Substitutions in a nanobody against a bacterial Aha1-like domain

The target is the Activator of Hsp90 ATPase homologue 1/2-like C-terminal domain-containing protein from bacteria. All structures and effects described here are computed predictions, unverified by experiment.

Target sequence: MEKLNIHIKVKAPVKAAWEFYTNPESIQVWNQASSDWCCPFAENDLRVGGKFNHRMESKDGKFGFDFNGEYTTIIKYKSIAYNLSDGREVIVDFIPNKSDTETAIFVNFDPEKVNPIEFQKEGWQAILNSFKFHLEKSHK

Starting nanobody: QVQLVESGGGLVQPRGSLRLSCAASGFPVDTIIMSWYRQAPGKEREMVSTIRAGDGITNYSDSVKGRFTISRDNAKNTVYLHMNSLKPEDTAVYYCNAYKFEYSPWGQGTQVTVSS

Modelled complex:
Amino acid sequence: MEKLNIHIKVKAPVKAAWEFYTNPESIQVWNQASSDWCCPFAENDLRVGGKFNHRMESKDGKFGFDFNGEYTTIIKYKSIAYNLSDGREVIVDFIPNKSDTETAIFVNFDPEKVNPIEFQKEGWQAILNSFKFHLEKSHK
Amino acid sequence: QVQLVESGGGLVQPRGSLRLSCAASGFPVDTIIMSWYRQAPGKEREMVSTIRAGDGITNYSDSVKGRFTISRDNAKNTVYLHMNSLKPEDTAVYYCNAYKFEYSPWGQGTQVTVSS
């Protein structure tokens, strides 16, 4: 099945974008699909064969799930690939502009087979939008 | 814990009507995409209707457009599927689903049987 692709541009140098994307403390700030959800816990062993686990919960704490995976490719400041626990692959590419004042982030991911493609793209895009909002707020 | 509990299924004659309910607990139904799916024997589960978070924009599969209406009651935290002009091919187990980024809980389903 063909990968789905989404992207965003952030007003930050590539090293700042990378660090904010991969730092567990930062992940807990931005990893939410809407304002009524949060990420109260994140672990990230950022190496090939390392694992991540992001606990994603409703803010009232009544519902949640673990978003986890294992890294397969890490090219510092350029690219991350990982497999989700169900085997779906995700590839995240970081591309700075010439002046390194902006970074384009492309996410290419394997879709799951039940929910509509547009819902999946919207969900992944909402996460990236949250990332952009928080990074740009913290990086003046 | 997530619970989506469907009810209102049953046996109905052709051209009849039925209302399905999906009672949700633990999250407000207007904050997440809510959907009805159905699965007939020997077939894959298919989307029937959706209602979006917030503005409540609705969508329908071609097979039910004009006959079925999805709605929600935020005070009761419940989503409905109003089914009119029922046909034997509407016979299926109907499932309620919520969807938000990799979070996709399902109800147990409710059987709808339209007699031939």
């Amino acid at each position: 099945m063909e990968k789905l692709n989404i992207h965003i541009k952030v007003k930050a140098p590539v090293k700042a974008a990378w660090e904010f994307y991969t730092n567990p403390e930062s992940i807990q700030v931005w990893n939410q699909a809407s304002s009524d959800w949060c990420c109260p816990f994140a672990e990230n062993d950022l190496r090939v064969g390392g694992k991540f686990n992001h606990r994603m919960e409703s803010k009232d704490g009544k519902f949640g799930f673990d978003f986890n995976g294992e890294y397969t490719t890490i090219i510092k400041y350029k690219s991350i690939a990982y497999n989700l626990s169900d085997g779906r692959e995700v590839i995240v590419d970081f591309i700075p502009n010439k002046s390194d004042t902006e970074t384009a982030i492309f996410v290419n991911f394997d879709p799951e087979k039940v929910n509509p493609i547009e819902f999946q793209k919207e969900g992944w895009q909402a996460i990236l939008n949250s990332f952009k909002f928080h990074l740009e707020k913290s990086h003046k | 814990q997530v619970q989506l509990v469907e009810s209102g299924g049953g046996l109905v004659q052709p051209r009849g009507s039925l209302r399905l309910s999906c009672a949700a607990s633990g999250f407000p139904v207007d904050t997440i995409i809510m959907s009805w799916y159905r699965q007939a024997p020997g077939k894959e589960r298919e989307m029937v209707s959706t209602i979006r978070a917030g503005d409540g924009i609705t969508n329908y599969s071609d097979s039910v457009k004009g006959r079925f209406t999805i709605s929600r009651d935020n005070a009761k935290n419940t989503v409905y599927l109003h089914m009119n002009s029922l046909k034997p091919e509407d016979t299926a187990v109907y499932y309620c689903n919520a969807y938000k980024f990799e979070y996709s809980p399902w109800g147990q389903g409710t059987q709808v049987t339209v007699s031939s």

Numbering is sequential along each chain, not by an antibody scheme. The binder's CDR3, from Tyr99 to Ser104, lies among the target's Trp37, Phe65, Phe67 and Trp124. CDR1 rests against target Phe63, while CDR2 and nearby framework meet a helix bearing Phe119. Each variant is compared with the parent, the best design so far.

The first variant combines Y99K and E102F in CDR3. Tyr99 packs against target Asn115, Phe119 and Gln120. Glu102 lies against target Phe65 and Phe67, forms a salt bridge with Arg88 and hydrogen-bonds to Trp124. Introduced into this binder, the pair is a large predicted setback for binding. No reliable pose emerges, and the lost ring, the lost acid or both could be responsible.

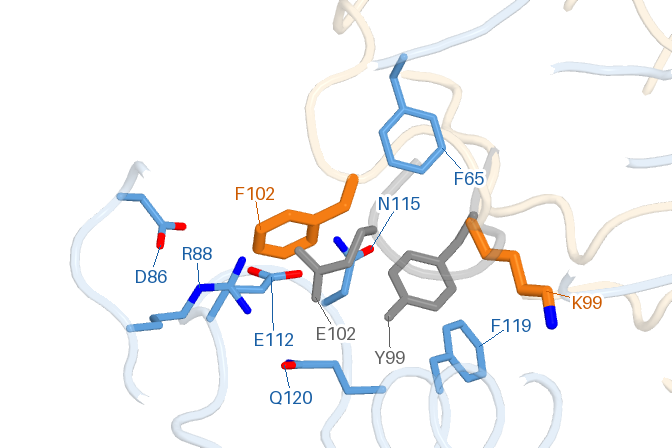
Y99K and E102F laid onto the parent's pose near target Arg88 and Phe119, with old side chains gray, new ones orange and target residues blue. In every panel, a dashed line is a polar contact in that particular model; the text counts only contacts that most of the models share.

F101R accompanies E102D. Phe101 nestles among target Met56, Phe67, Gly123, Trp124 and Ile127, while Glu102 reaches Arg88. These substitutions are predicted to be highly detrimental to binding. The variant cannot be placed with confidence. Arginine probably suits the greasy pocket poorly, and the shorter aspartate may miss its partners.

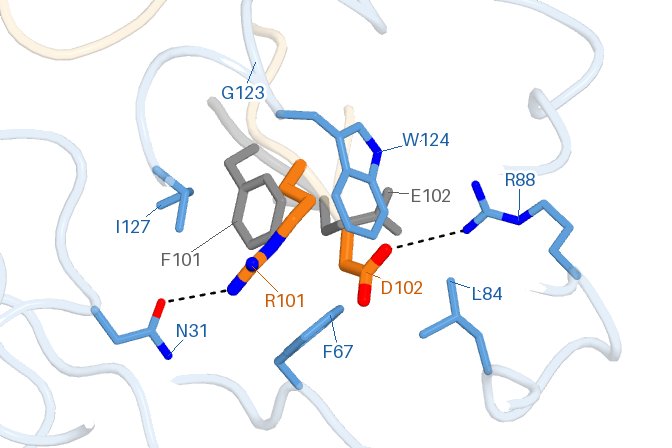
F101R and E102D near target Phe67, Arg88 and Trp124.

T50V and Y103F each remove a hydroxyl. Thr50 in CDR2 touches target Phe119, and Tyr103 touches Trp37 and Phe65. Together they have essentially no effect on modelled binding. Val50 keeps its contact, and Phe103 meets target Phe63 and Phe65, so neither hydroxyl seems essential.

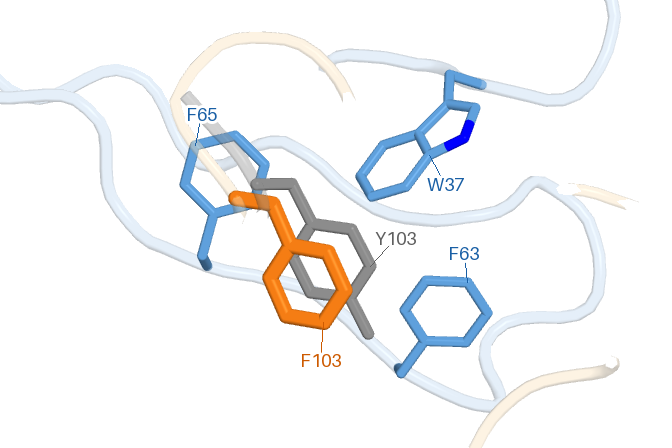
Y103F beside target Trp37, Phe63 and Phe65.

G26R is paired with Y99F. Gly26 in CDR1 only grazes target Asp60, Lys62 and Phe63, while Tyr99 sits against the Phe119 helix. The binding outlook is likely very negative. With no dependable pose, the cause is unclear: arginine might repel target Lys62, or the tyrosine hydroxyl might matter.

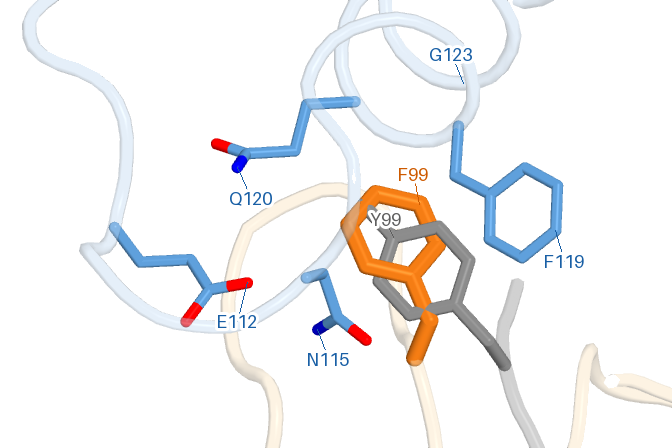
Y99F near target Asn115, Phe119 and Gln120.

G26A adds a methyl at that same lightly contacting position, and F101K replaces the ring beside target Met56 and Ile127. Versus the parent, this variant is probably a far weaker binder. Its placement is uncertain, and a charge in the hydrophobic pocket is the likelier culprit.

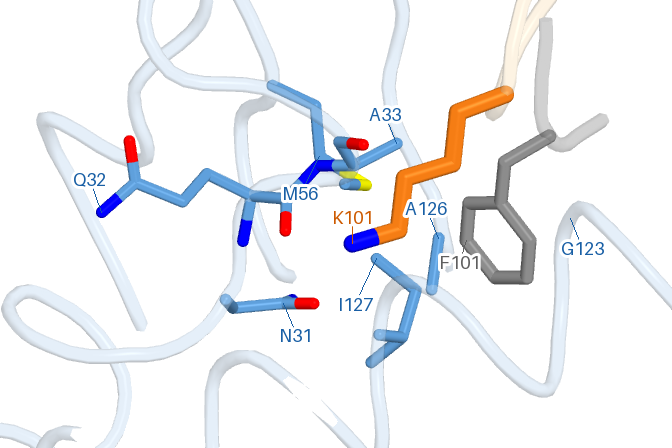
F101K laid onto the parent's pose near target Met56 and Ile127.

G26I and T31H enlarge two CDR1 residues: Gly26, which skims the target's Phe63 loop, and Thr31, which brushes Asp36. The pair is a predicted improvement for binding. Ile26 packs against target Phe63, and His31 hydrogen-bonds to Asp36. Either could help by turning a near miss into a contact. This variant becomes the parent.

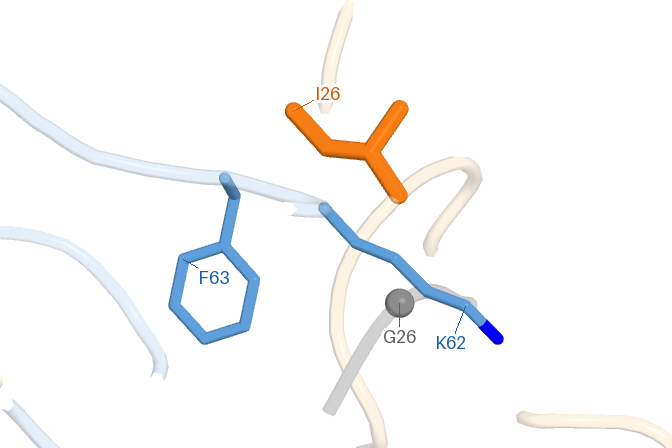
G26I beside target Lys62 and Phe63.

E102L removes the acid facing target Arg88 and Trp124, while Y103F alters the ring now touching Trp37, Phe63 and Phe65. The combination is predicted to be very harmful to binding, and it yields no trustworthy pose. Since Y103F was tolerated earlier, suspicion falls on the leucine, which can make neither of glutamate's polar bonds.

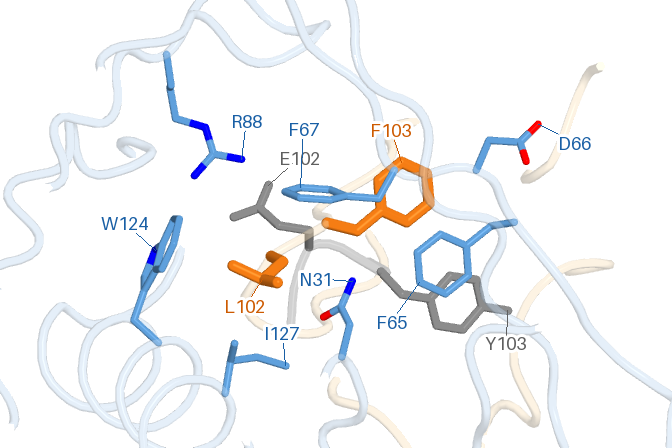
E102L and Y103F near target Phe65, Arg88 and Trp124.

I33T shrinks a CDR1 residue lying on target Phe119, and F101K again replaces the ring beside Phe67 and Trp124. Together they greatly weaken modelled binding, leaving the pose unresolved. The threonine's share is unknown, but the result again fits a pocket that disfavors positive charge.

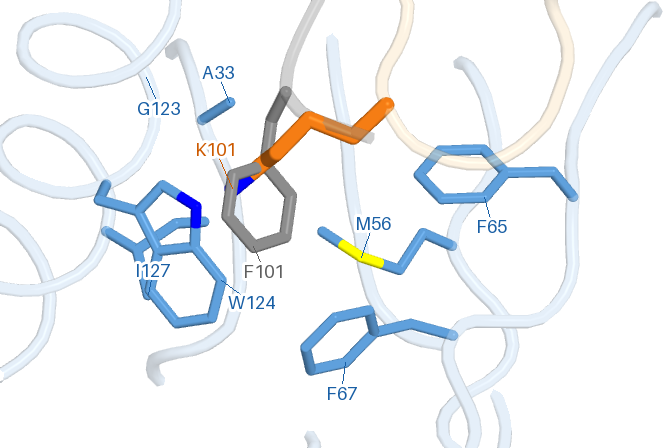
F101K laid onto the parent's pose near target Phe67, Trp124 and Ile127.

I33Y comes with Y103R. Ile33 touches target Phe119, and Tyr103 lies against Trp37, Phe63 and Phe65. The binding outlook is likely neutral. Tyr33 keeps Phe119 and adds a hydrogen bond to target Glu122, and CDR1 gains contacts with Lys62 and Trp37. However, Arg103 retains only Phe65 and approaches the like-charged Arg88, while the binder's Lys100 and Ser104 lose hydrogen bonds. Gains and losses may cancel, and the parent stays.

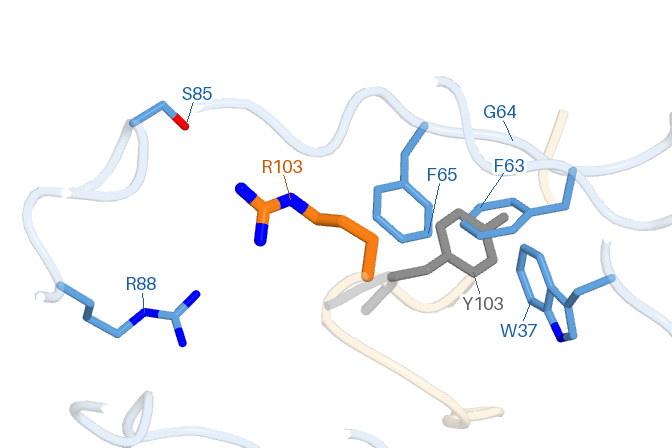
Y103R near target Phe65 and Arg88.

P28L replaces a CDR1 proline resting on target Phe63, and R52N removes a CDR2 salt bridge to Glu122. This variant is probably a much weaker binder than the parent. Neither new residue holds a steady contact. Asparagine is short and uncharged, and losing proline may also loosen the loop.

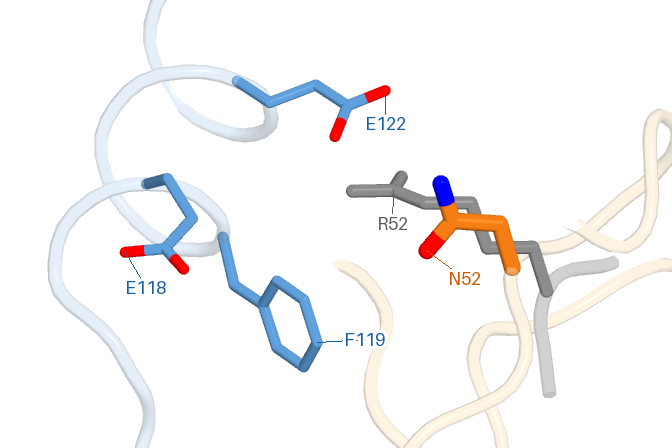
R52N near target Phe119 and Glu122.

P28N and H31Y change the residues that pack on target Phe63 and hydrogen-bond to Asp36, respectively. They are a predicted setback for binding. Asn28 only skirts target Asp60 and Phe63, and Tyr31 touches Asp36 without the hydrogen bond. Either loss could explain the decline.

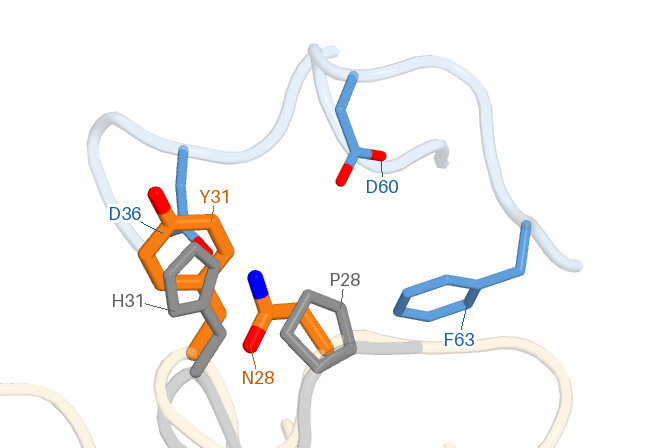
P28N and H31Y near target Asp36, Asp60 and Phe63.

K100H joins Y103W in CDR3. Lys100 packs against target Ala33 and Trp37, hydrogen-bonds to Ser34 and forms a salt bridge with Asp36. Tyr103 meets Trp37, Phe63 and Phe65. The pair is predicted to benefit binding. His100 keeps the packing and trades lysine's polar bonds for a hydrogen bond to target Trp37, while Trp103 covers the same three aromatics with a larger ring. The binder's Arg52 and Glu102 also gain packing, on Phe119 and Trp124 respectively. A snugger fit plausibly outweighs the lost salt bridge, though neither substitution is isolated. Both are carried forward.

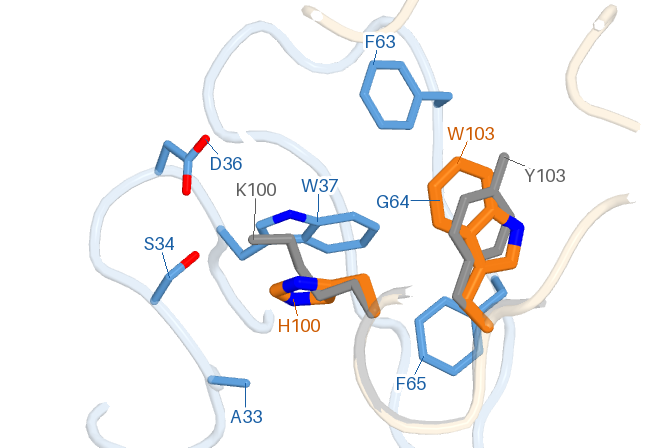
K100H and Y103W among target Ala33, Trp37, Phe63 and Phe65.

I26D and F27V return to CDR1, where Ile26 now touches target Lys62 and Phe63, and Phe27 touches Phe63. The substitutions improve modelled binding. Asp26 lies against target Lys62, while Val27 keeps Phe63 and the binder's Val2 now packs there too. Opposite charges may help, although no salt bridge appears, and the smaller valine may let the loop settle. This variant is the new parent.

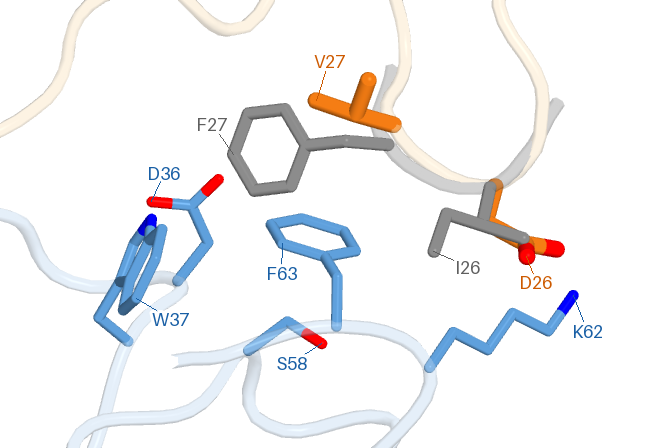
I26D and F27V beside target Lys62 and Phe63.

R52S and E102L remove the salt bridges to target Glu122 and Arg88, respectively. The binding outlook is likely strongly negative. Ser52 makes no lasting contact, and Leu102 packs against target Phe67 and Leu84 but loses Arg88 and Trp124. Hydrophobic contact apparently cannot make up for the missing polar bonds.

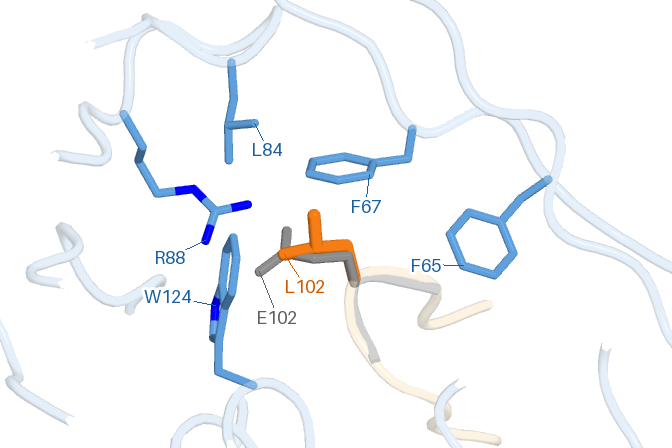
E102L among target Phe67, Leu84, Arg88 and Trp124.

E102Y replaces the acid bound to target Arg88 and Trp124, and S104Q lengthens a residue that hydrogen-bonds to Asn115. Versus the parent, this variant is probably a far weaker binder. No convincing pose is found. Losing glutamate is again a plausible cause, though glutamine may contribute.

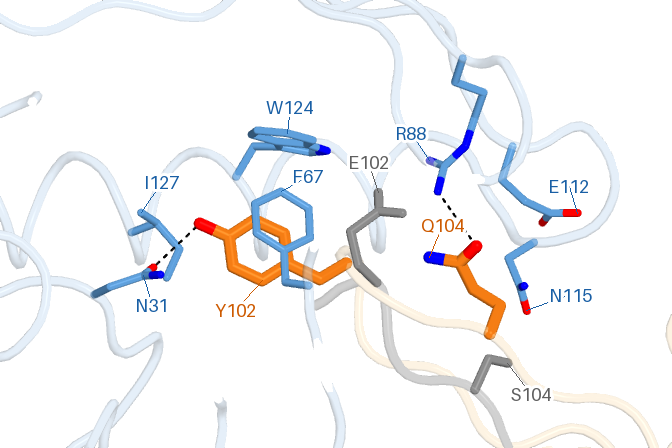
E102Y and S104Q near target Arg88, Asn115 and Trp124.

The best design overall carries G26D, F27V, T31H, K100H and Y103W. It is predicted to bind far better than the starting nanobody, with a confidently modelled interface, although His31 is no longer among its clear contacts.

Final sequence: QVQLVESGGGLVQPRGSLRLSCAASDVPVDHIIMSWYRQAPGKEREMVSTIRAGDGITNYSDSVKGRFTISRDNAKNTVYLHMNSLKPEDTAVYYCNAYHFEWSPWGQGTQVTVSS

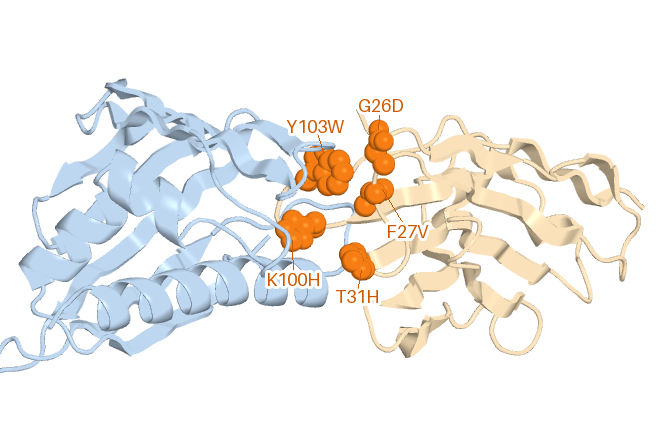
The final complex, with the target pale blue, the binder pale orange and the substituted side chains as orange spheres.

The predictions favor a binder that keeps Phe101 in the target's hydrophobic pocket, Glu102 against Arg88 and Trp124, and Tyr99 and Arg52 on the helix bearing Phe119 and Glu122. Every variant altering one of these fares far worse, though always with a second substitution present. Around that core, they favor His100 and Trp103 against the target's Trp37, Phe63 and Phe65 patch, and Asp26, Val27 and Pro28 along its Lys62 and Phe63 loop. They argue against positive charge at binder position 101, shortening or neutralizing Glu102, and replacing Arg52 with a small uncharged residue.